Biochemist: The target is a bacterial DUF4258 domain-containing protein: MGSPEYVLTQHAREVLEKRGIPLEWIERALAFPETVEKDRVDPSLEHRLVRIPERGKVLRVVVNPKPHPMRVVTVFLDQRVVL

The starting nanobody, numbered sequentially, is: QVQLVESGGGLVQAGGSLRLSCAASGRTSDIASVGWFRQAQGKEREFVATINWIGGSTYYTNSVKGRFTISRDDATNTVYLQMNSLKPEDTAIYYCAAALVYSLSGYGSASAYNYWGQGTQVTVSS

In silico complex, binder last:
């Protein structure tokens, strides 16, 4: 079995560059999420959350896991969440 | 839809240096990463190094760490492999490869790469 594959939407790419979020953090969330939540509006999307010890914050990765490769739609550091 | 052309190979004495270039053209906005592989005569193609298009993170096989450096020039869509302290066992055909998707653990597998150059020969003599 090959490893899971993913792509970034154009929006996600822009967010990563603007906010300086390394792919490594996204990959931690995709591979080993600490929490998975359903999106409140779009049932095809889920949110994968992981602590980022380097920043003392939680990364939220919004992903559509159904297509292959799966699609990362956006990412951000979510200051309201404590894991 | 992506074309890759390698250059910079040649004959060099052990301890010497070479810089390989990989010029990417076509739909380069679709590239997720570019890597270098090498194949010595009679052996399987092996991973050398890769660089992510976004963020510029780099990964190296253990035998080249500290000697080889992969880098990218965004203005020209060219990826370089600076090879220092070359050894006879580095002798191989070096291939540039481009992947269109990111993989959570597949950077070292040739099957993760969609486009390949024709290769450039590096020969390191003692």
């Amino acid at each position: 079995m090959g490893s899971p594959e993913y792509v970034l939407t154009q929006h996600a790419r822009e967010v990563l560059e603007k906010r300086g979020i390394p792919l490594e953090w996204i990959e931690r969330a995709l591979a080993f999420p600490e929490t998975v939540e359903k999106d409140r509006v779009d049932p095809s999307l889920e949110h994968r959350l992981v602590r980022i010890p380097e920043r003392g914050k939680v990364l939220r990765v919004v992903v559509n896991p159904k297509p292959h490769p799966m699609r990362v739609v956006t990412v951000f550091l979510d200051q309201r969440v404590v894991l | 839809q992506v074309q890759l052309v390698e250059s910079g190979g040649g004959l060099v004495q052990a301890g010497g240096s070479l810089r390989l270039s990989c010029a990417a053209s076509g739909r380069t906005s679709d590239i997720a990463s570019v890597g270098w592989f090498r194949q010595a005569q009679g052996k399987e193609r092996e991973f050398v190094a890769t660089i992510n298009w976004i963020g510029g993170s780099t990964y190296y096989t253990n035998s080249v760490k500290g000697r080889f450096t992969i880098s990218r020039d965004d203005a020209t869509n060219t990826v370089y492999l600076q090879m220092n302290s070359l050894k006879p066992e580095d002798t191989a055909i070096y291939y540039c490869a481009a992947a269109l998707v990111y993989s959570l653990s597949g950077y070292g597998s040739a099957s993760a790469y969609n486009y390949w150059g024709q290769g450039t020969q590096v020969t390191v003599s003692s």

Structural biologist: All structures and binding effects discussed here are predicted by computation, not measured.

Biochemist: What do the nanobody substitutions Tyr102Arg and Tyr107Arg do together?

Structural biologist: They are expected to reduce affinity. In CDR3, Tyr102 packs against target Tyr6, Leu8 and Leu23 and hydrogen-bonds with Tyr6, backbone to backbone, while Tyr107 only grazes target Glu27. The mutant has no reliable pose. Charge probably suits that hydrophobic patch poorly, though neither substitution is isolated.

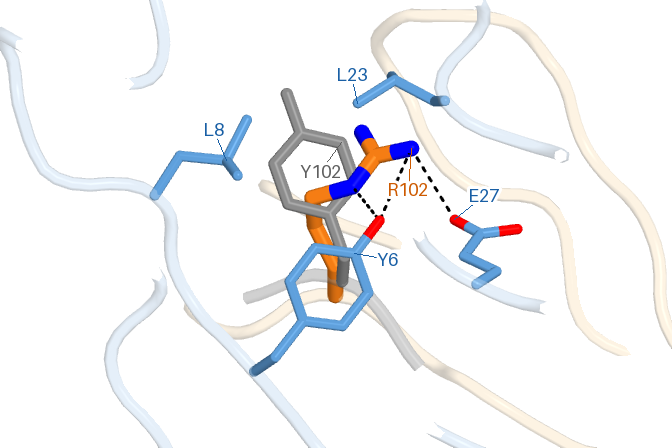
Tyr102Arg near target Tyr6, Leu8, Leu23 and Glu27, with the old side chain gray, the new one orange and target residues blue. Here and below, any dashes link polar atoms that lie close in one sampled model; a bond that most other predictions lack is treated as absent in the text.

Biochemist: And Ser105Leu, also in CDR3?

Structural biologist: Predicted affinity stays about the same. Serine's hydrogen bond to target Ser3 gives way to a faint contact with Pro4, apparently an even trade. The parent sequence stands.

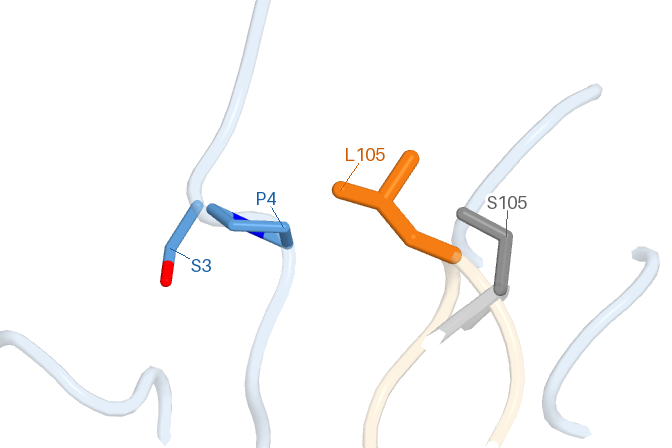
Ser105Leu beside target Ser3 and Pro4.

Biochemist: How does Tyr102Glu with Ser103Asn fare?

Structural biologist: Lower affinity is expected, and the binder cannot be placed with confidence. Ser103 only skims the target, so replacing Tyr102's packed ring with a carboxylate is the likelier cause.

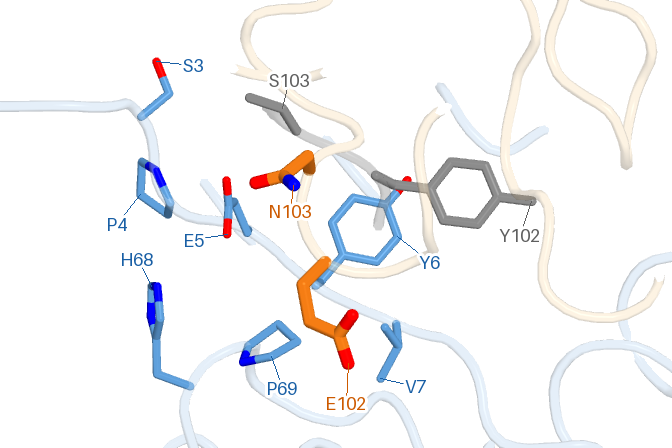
Tyr102Glu and Ser103Asn, overlaid on the parent pose, near target Ser3 through Val7.

Biochemist: What about Leu100Phe?

Structural biologist: It is expected to leave affinity essentially unchanged. Either side chain at this CDR3 position merely brushes target Val7, so the ring seems to add little. It is not adopted here.

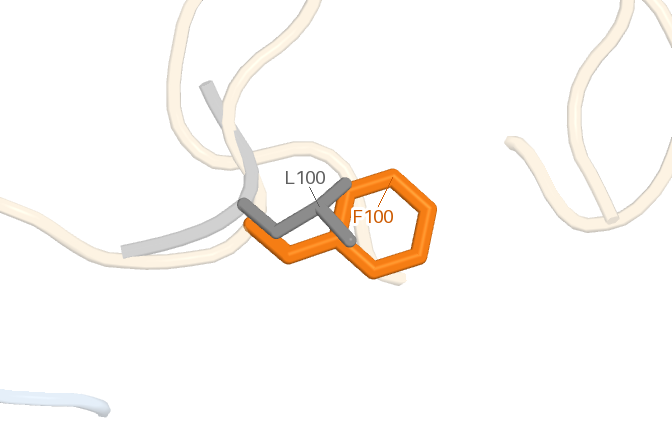
Leu100Phe, with no target residue near enough to draw.

Biochemist: In CDR2, what comes of Ile54Phe and Gly56Ser?

Structural biologist: This pair is expected to reduce affinity. Ile54 rests against target Arg13, Gly56 has no consistent contact, and the mutant's pose is uncertain. The ring may fit poorly, or the loop may need glycine's flexibility.

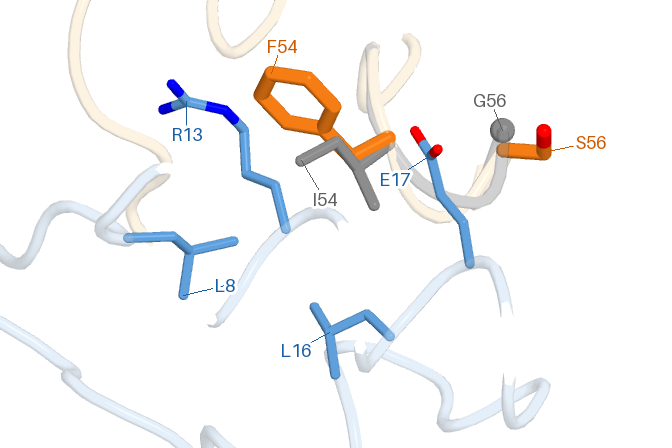
Ile54Phe and Gly56Ser, overlaid on the parent pose, near target Leu8, Arg13, Leu16 and Glu17.

Biochemist: And Val101Thr with Ser105Phe?

Structural biologist: They are expected to enhance affinity, and both enter the parent sequence. Threonine, shaped much like valine, preserves the CDR3 packing against target Glu5, Val7 and Pro69 and adds a hydrogen bond to Glu5. Phe105 exchanges the bond to target Ser3 for packing on Pro4. Either could account for the gain.

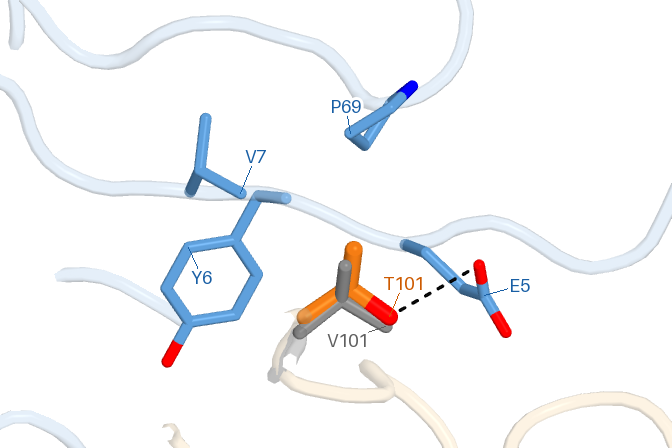
Val101Thr among target Glu5, Tyr6, Val7 and Pro69.

Biochemist: What does Tyr102Asp do alone?

Structural biologist: A large drop in affinity is predicted, with no dependable pose. A short, charged side chain presumably cannot replace the ring against target Tyr6, Leu8 and Leu23.

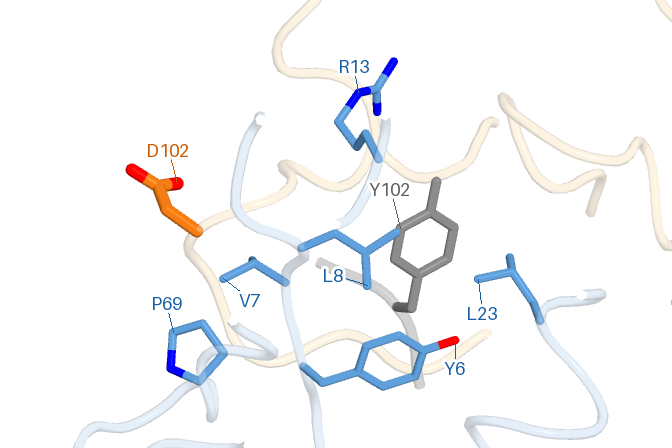
Tyr102Asp, overlaid on the parent pose, near target Tyr6, Leu8 and Leu23.

Biochemist: How about Tyr59Arg with Thr101Lys?

Structural biologist: That mutant is expected to reduce affinity sharply, and its placement is unresolved. Tyr59, in CDR2, makes no steady contact in this parent, whereas Thr101 sits against target Glu5, Val7 and Pro69. Lysine could complement Glu5's charge but may be too long; Arg59 could also contribute.

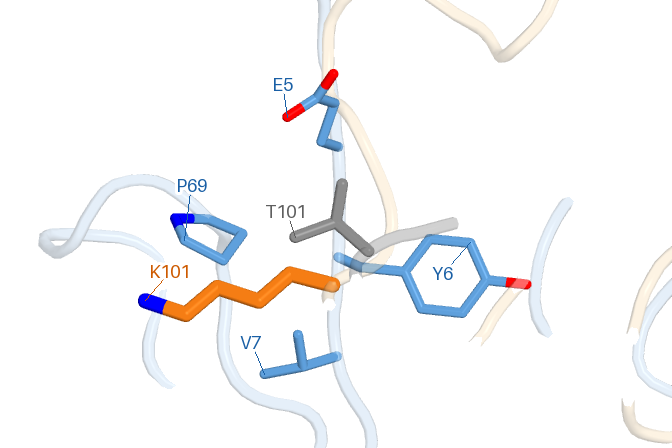
Thr101Lys, overlaid on the parent pose, near target Glu5, Tyr6, Val7 and Pro69.

Biochemist: And Tyr102Trp?

Structural biologist: Expected affinity falls steeply, and no convincing pose emerges. Tryptophan is aromatic too, so the site formed by target Tyr6, Leu8 and Leu23 seems to select for size and shape as well as chemistry.

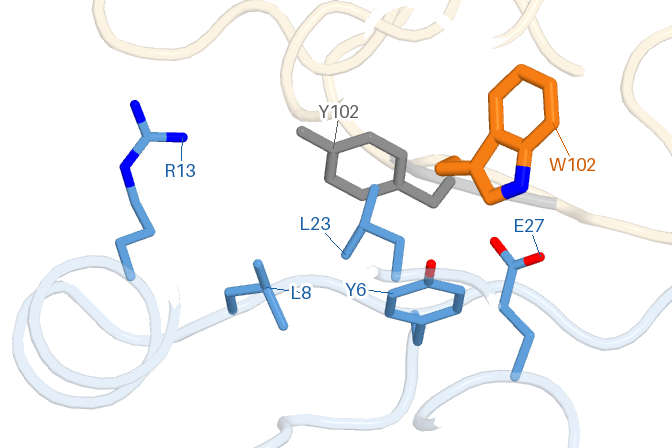
Tyr102Trp, overlaid on the parent pose, near target Tyr6, Leu8 and Leu23.

Biochemist: What happens when Leu100Phe accompanies Leu104Val?

Structural biologist: Together they are expected to enhance affinity, and both are carried forward. In CDR3, Val104 retains leucine's backbone bond with target Pro4 and its packing on Pro4, Tyr6, Glu27 and Leu30, though not Ala31. Phe100 still just grazes target Val7, and Thr101 loses its bond to Glu5. Phe105 now lies against target helix residues Glu27 and Arg28, with a backbone hydrogen bond to Glu27. The smaller valine may let the loop resettle, but it is not tested alone.

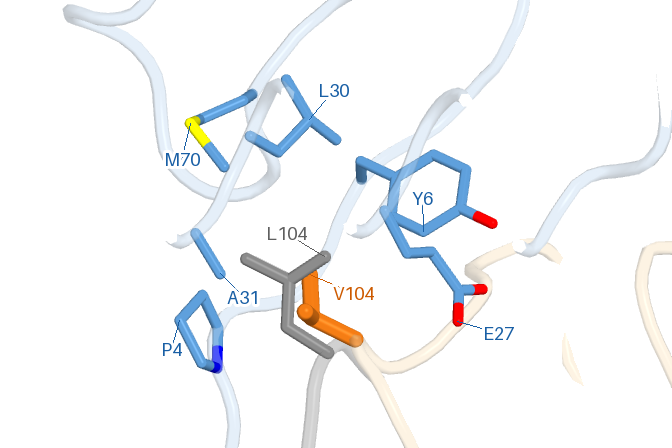
Leu104Val among target Pro4, Tyr6, Glu27, Leu30 and Ala31.

Biochemist: What of Ser103Glu with Phe105Tyr?

Structural biologist: They are expected to reduce affinity greatly, leaving the pose in doubt. In the parent, Phe105 covers target Glu27, Arg28, Ala31 and Phe32, and Ser103 lightly touches a region that includes Glu5 and Glu27. Glutamate there might be repelled, although this mutant cannot separate the substitutions.

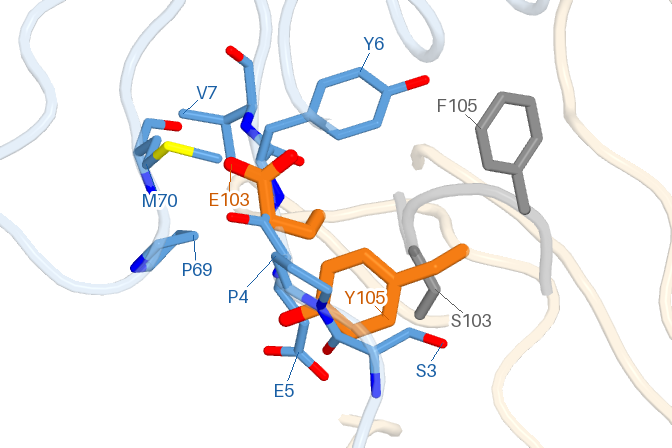
Phe105Tyr and Ser103Glu, overlaid on the parent pose, near target Ser3 through Val7.

Biochemist: And Ser29Gly with Tyr102Glu?

Structural biologist: Much weaker binding is predicted, without a trustworthy pose. Ser29, in CDR1, hardly reaches target Arg13, so the loss of Tyr102's hydrophobic packing is the more plausible explanation.

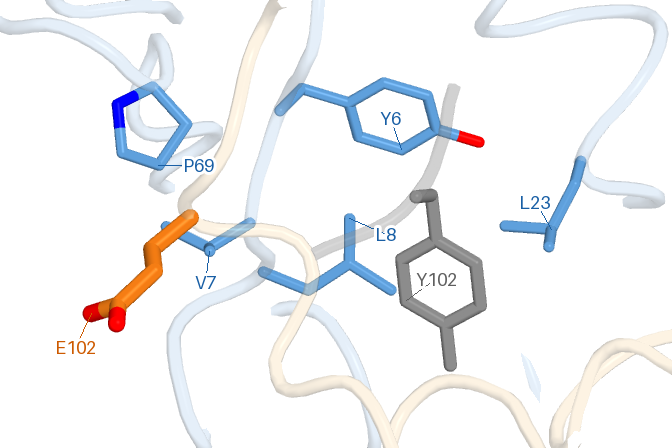
Tyr102Glu, overlaid on the parent pose, near target Tyr6, Leu8 and Leu23.

Biochemist: What does Asn52Tyr do in CDR2?

Structural biologist: It is expected to enhance affinity and joins the parent sequence. Like asparagine, tyrosine packs on target Leu23, but it also hydrogen-bonds to Glu27, and the binder's Ile54 gains contact with target Leu8. A ring with a polar tip seems well matched to a hydrophobic residue beside an acidic one.

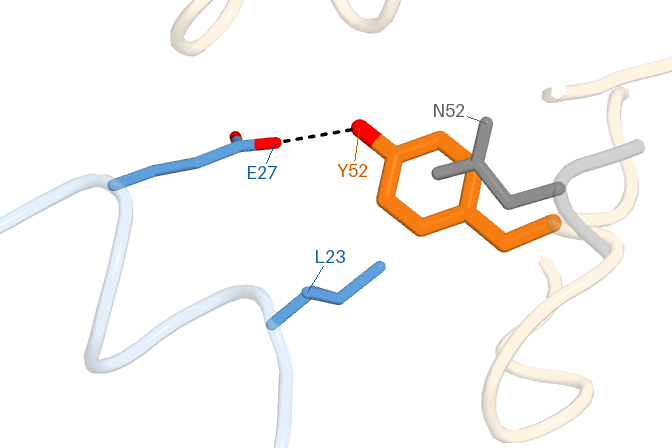
Asn52Tyr beside target Leu23 and Glu27.

Biochemist: What about the reversions Val104Leu and Phe105Ser?

Structural biologist: Affinity is expected to decline, so the parent is retained. Leu104 shifts to target Leu23, Glu24 and Glu27, giving up valine's backbone bonds with Ser3 and Pro4. Ser105 bonds to target Ser3 instead of covering the helix, and Tyr52 loses its bond to Glu27. New hydrogen bonds from Ser29 and Tyr102 to target Arg13 apparently do not compensate.

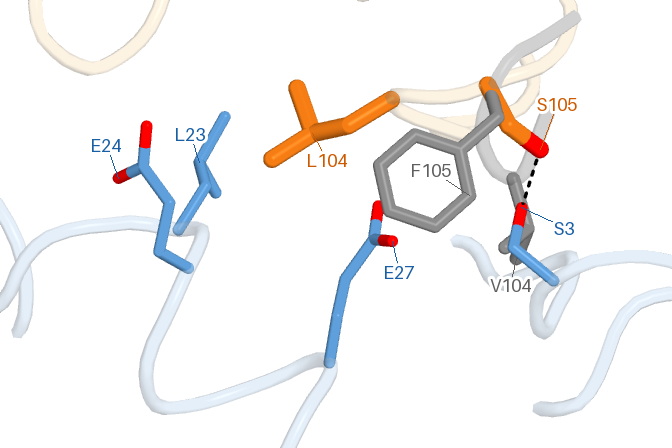
Val104Leu and Phe105Ser near target Ser3, Leu23, Glu24 and Glu27, with the parent overlaid on the new pose.

Biochemist: How do Gly55Asn and Tyr102Val fare?

Structural biologist: They are expected to reduce affinity severely, and the pose becomes unreliable. Gly55, in CDR2, has no regular target contact. Valine is hydrophobic but probably too small to span target Tyr6, Leu8 and Leu23, though Asn55 may share responsibility.

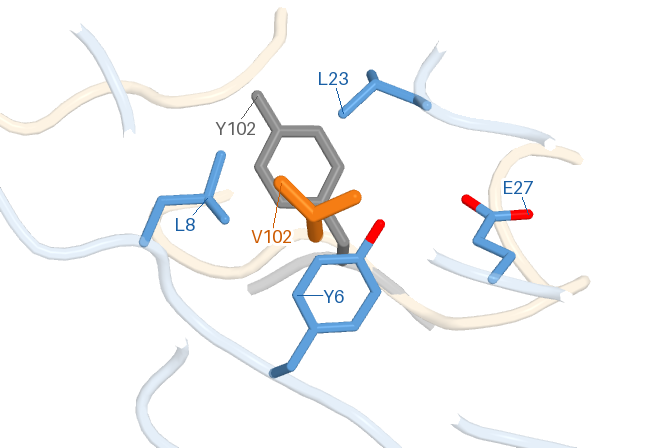
Tyr102Val near target Tyr6, Leu8, Leu23 and Glu27.

Biochemist: And Ile54Phe with Tyr59Glu?

Structural biologist: Predicted affinity is far lower, with no clear pose. In this parent, Ile54 packs on target Leu8 and Arg13, while Tyr59 packs on and hydrogen-bonds to Glu24. Glu59 would bring like charges together, and Phe54 may crowd its site.

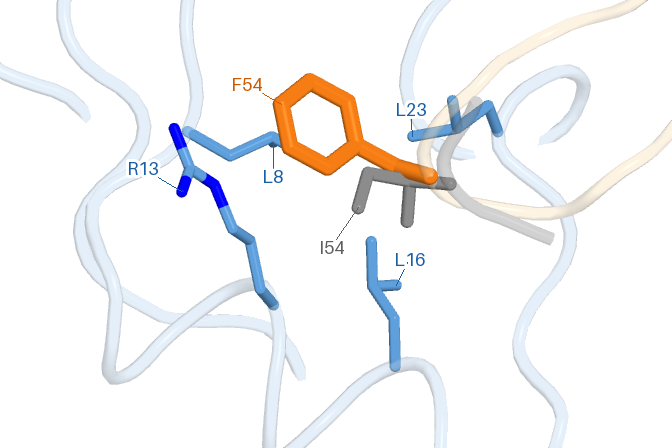
Ile54Phe, overlaid on the parent pose, near target Leu8, Arg13, Leu16 and Leu23.

Biochemist: What comes of Tyr52Glu with Phe105Ile?

Structural biologist: A major reduction in affinity is expected, and the binder has no settled placement. Both original rings contact target Glu27. Glutamate could repel it, and isoleucine may cover the helix less well than phenylalanine.

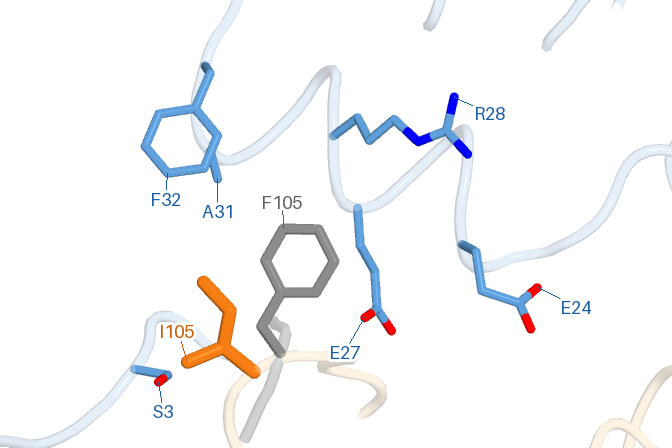
Phe105Ile, overlaid on the parent pose, near target Glu27, Arg28, Ala31 and Phe32.

Biochemist: And Phe105Tyr by itself?

Structural biologist: No appreciable change in affinity is expected, so Phe105 stays. Tyrosine keeps the backbone bond and packing with target Glu27, Ala31 and Phe32, losing only Arg28. This points to Ser103Glu as the problem in the earlier pair, although the parent differs.

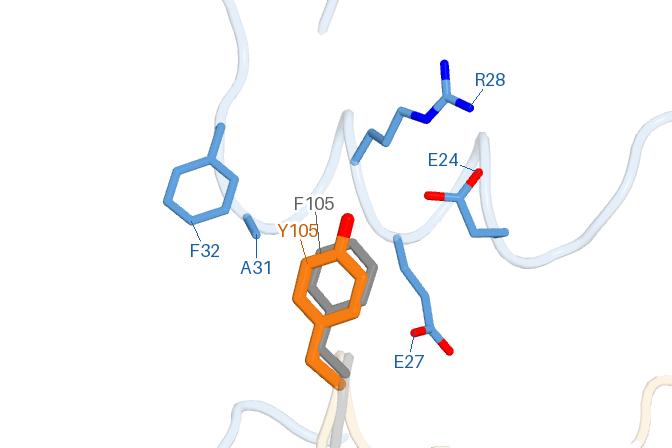
Phe105Tyr against target Glu27, Arg28, Ala31 and Phe32.

Biochemist: What does Ser33Thr do in CDR1?

Structural biologist: The substitution is expected to enhance affinity and is kept. Neither residue steadily touches the target. Tyr52 gains packing on target Glu27 while Ile54 loses Leu8, so the effect may be indirect; the contacts do not clearly explain it.

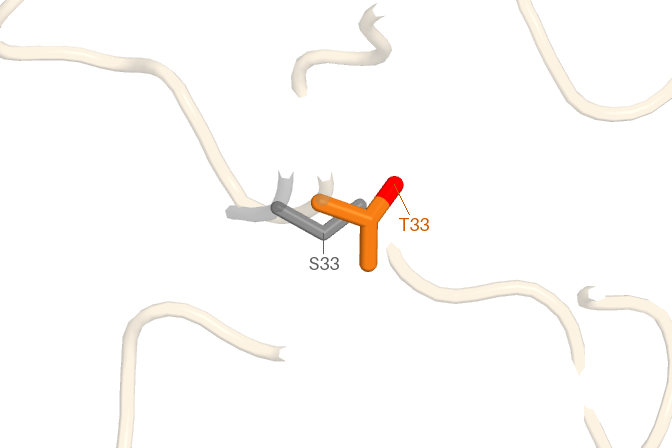
Ser33Thr, with no target residue within drawing range.

Biochemist: Which sequence comes out best overall?

Structural biologist: The one combining Ser33Thr, Asn52Tyr, Leu100Phe, Val101Thr, Leu104Val and Ser105Phe. Its interface is confidently modelled, and its expected affinity is far above that of the starting nanobody.

The sequence is: QVQLVESGGGLVQAGGSLRLSCAASGRTSDIATVGWFRQAQGKEREFVATIYWIGGSTYYTNSVKGRFTISRDDATNTVYLQMNSLKPEDTAIYYCAAAFTYSVFGYGSASAYNYWGQGTQVTVSS

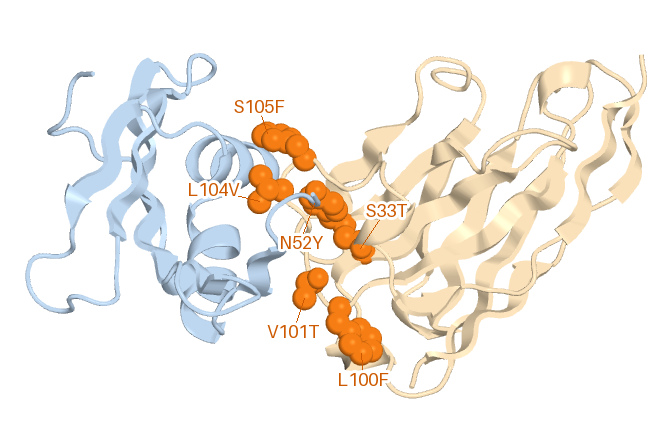
The final complex, with the target pale blue, the binder pale orange and side chains that differ from the start as orange spheres.

Biochemist: So what does this target want from a binder?

Structural biologist: The predictions favor a CDR3 that combines backbone hydrogen bonds with closely fitted, uncharged side chains. Tyr102 appears central, bonding with target Tyr6 and packing on Tyr6, Leu8 and Leu23. Compact Thr101 fits target Glu5, Val7 and Pro69, with its Glu5 bond restored in the final model. Small, hydrophobic Val104 makes backbone bonds with target Ser3 and Pro4 while packing on Tyr6 and the helix. An aromatic at 105, phenylalanine or tyrosine, covers target Glu27, Ala31 and Phe32.

In CDR2, the predictions favor Tyr52 against target Leu23 and Glu27, and Ile54 against Arg13 and Leu23, with Thr33 in CDR1 perhaps helping indirectly. They argue against replacing Tyr102, whether with charged, smaller or larger residues. On the less certain evidence of paired substitutions, they also disfavor lysine at 101, phenylalanine at 54, and glutamate at 52, 59 or 103, near the target's own acidic side chains.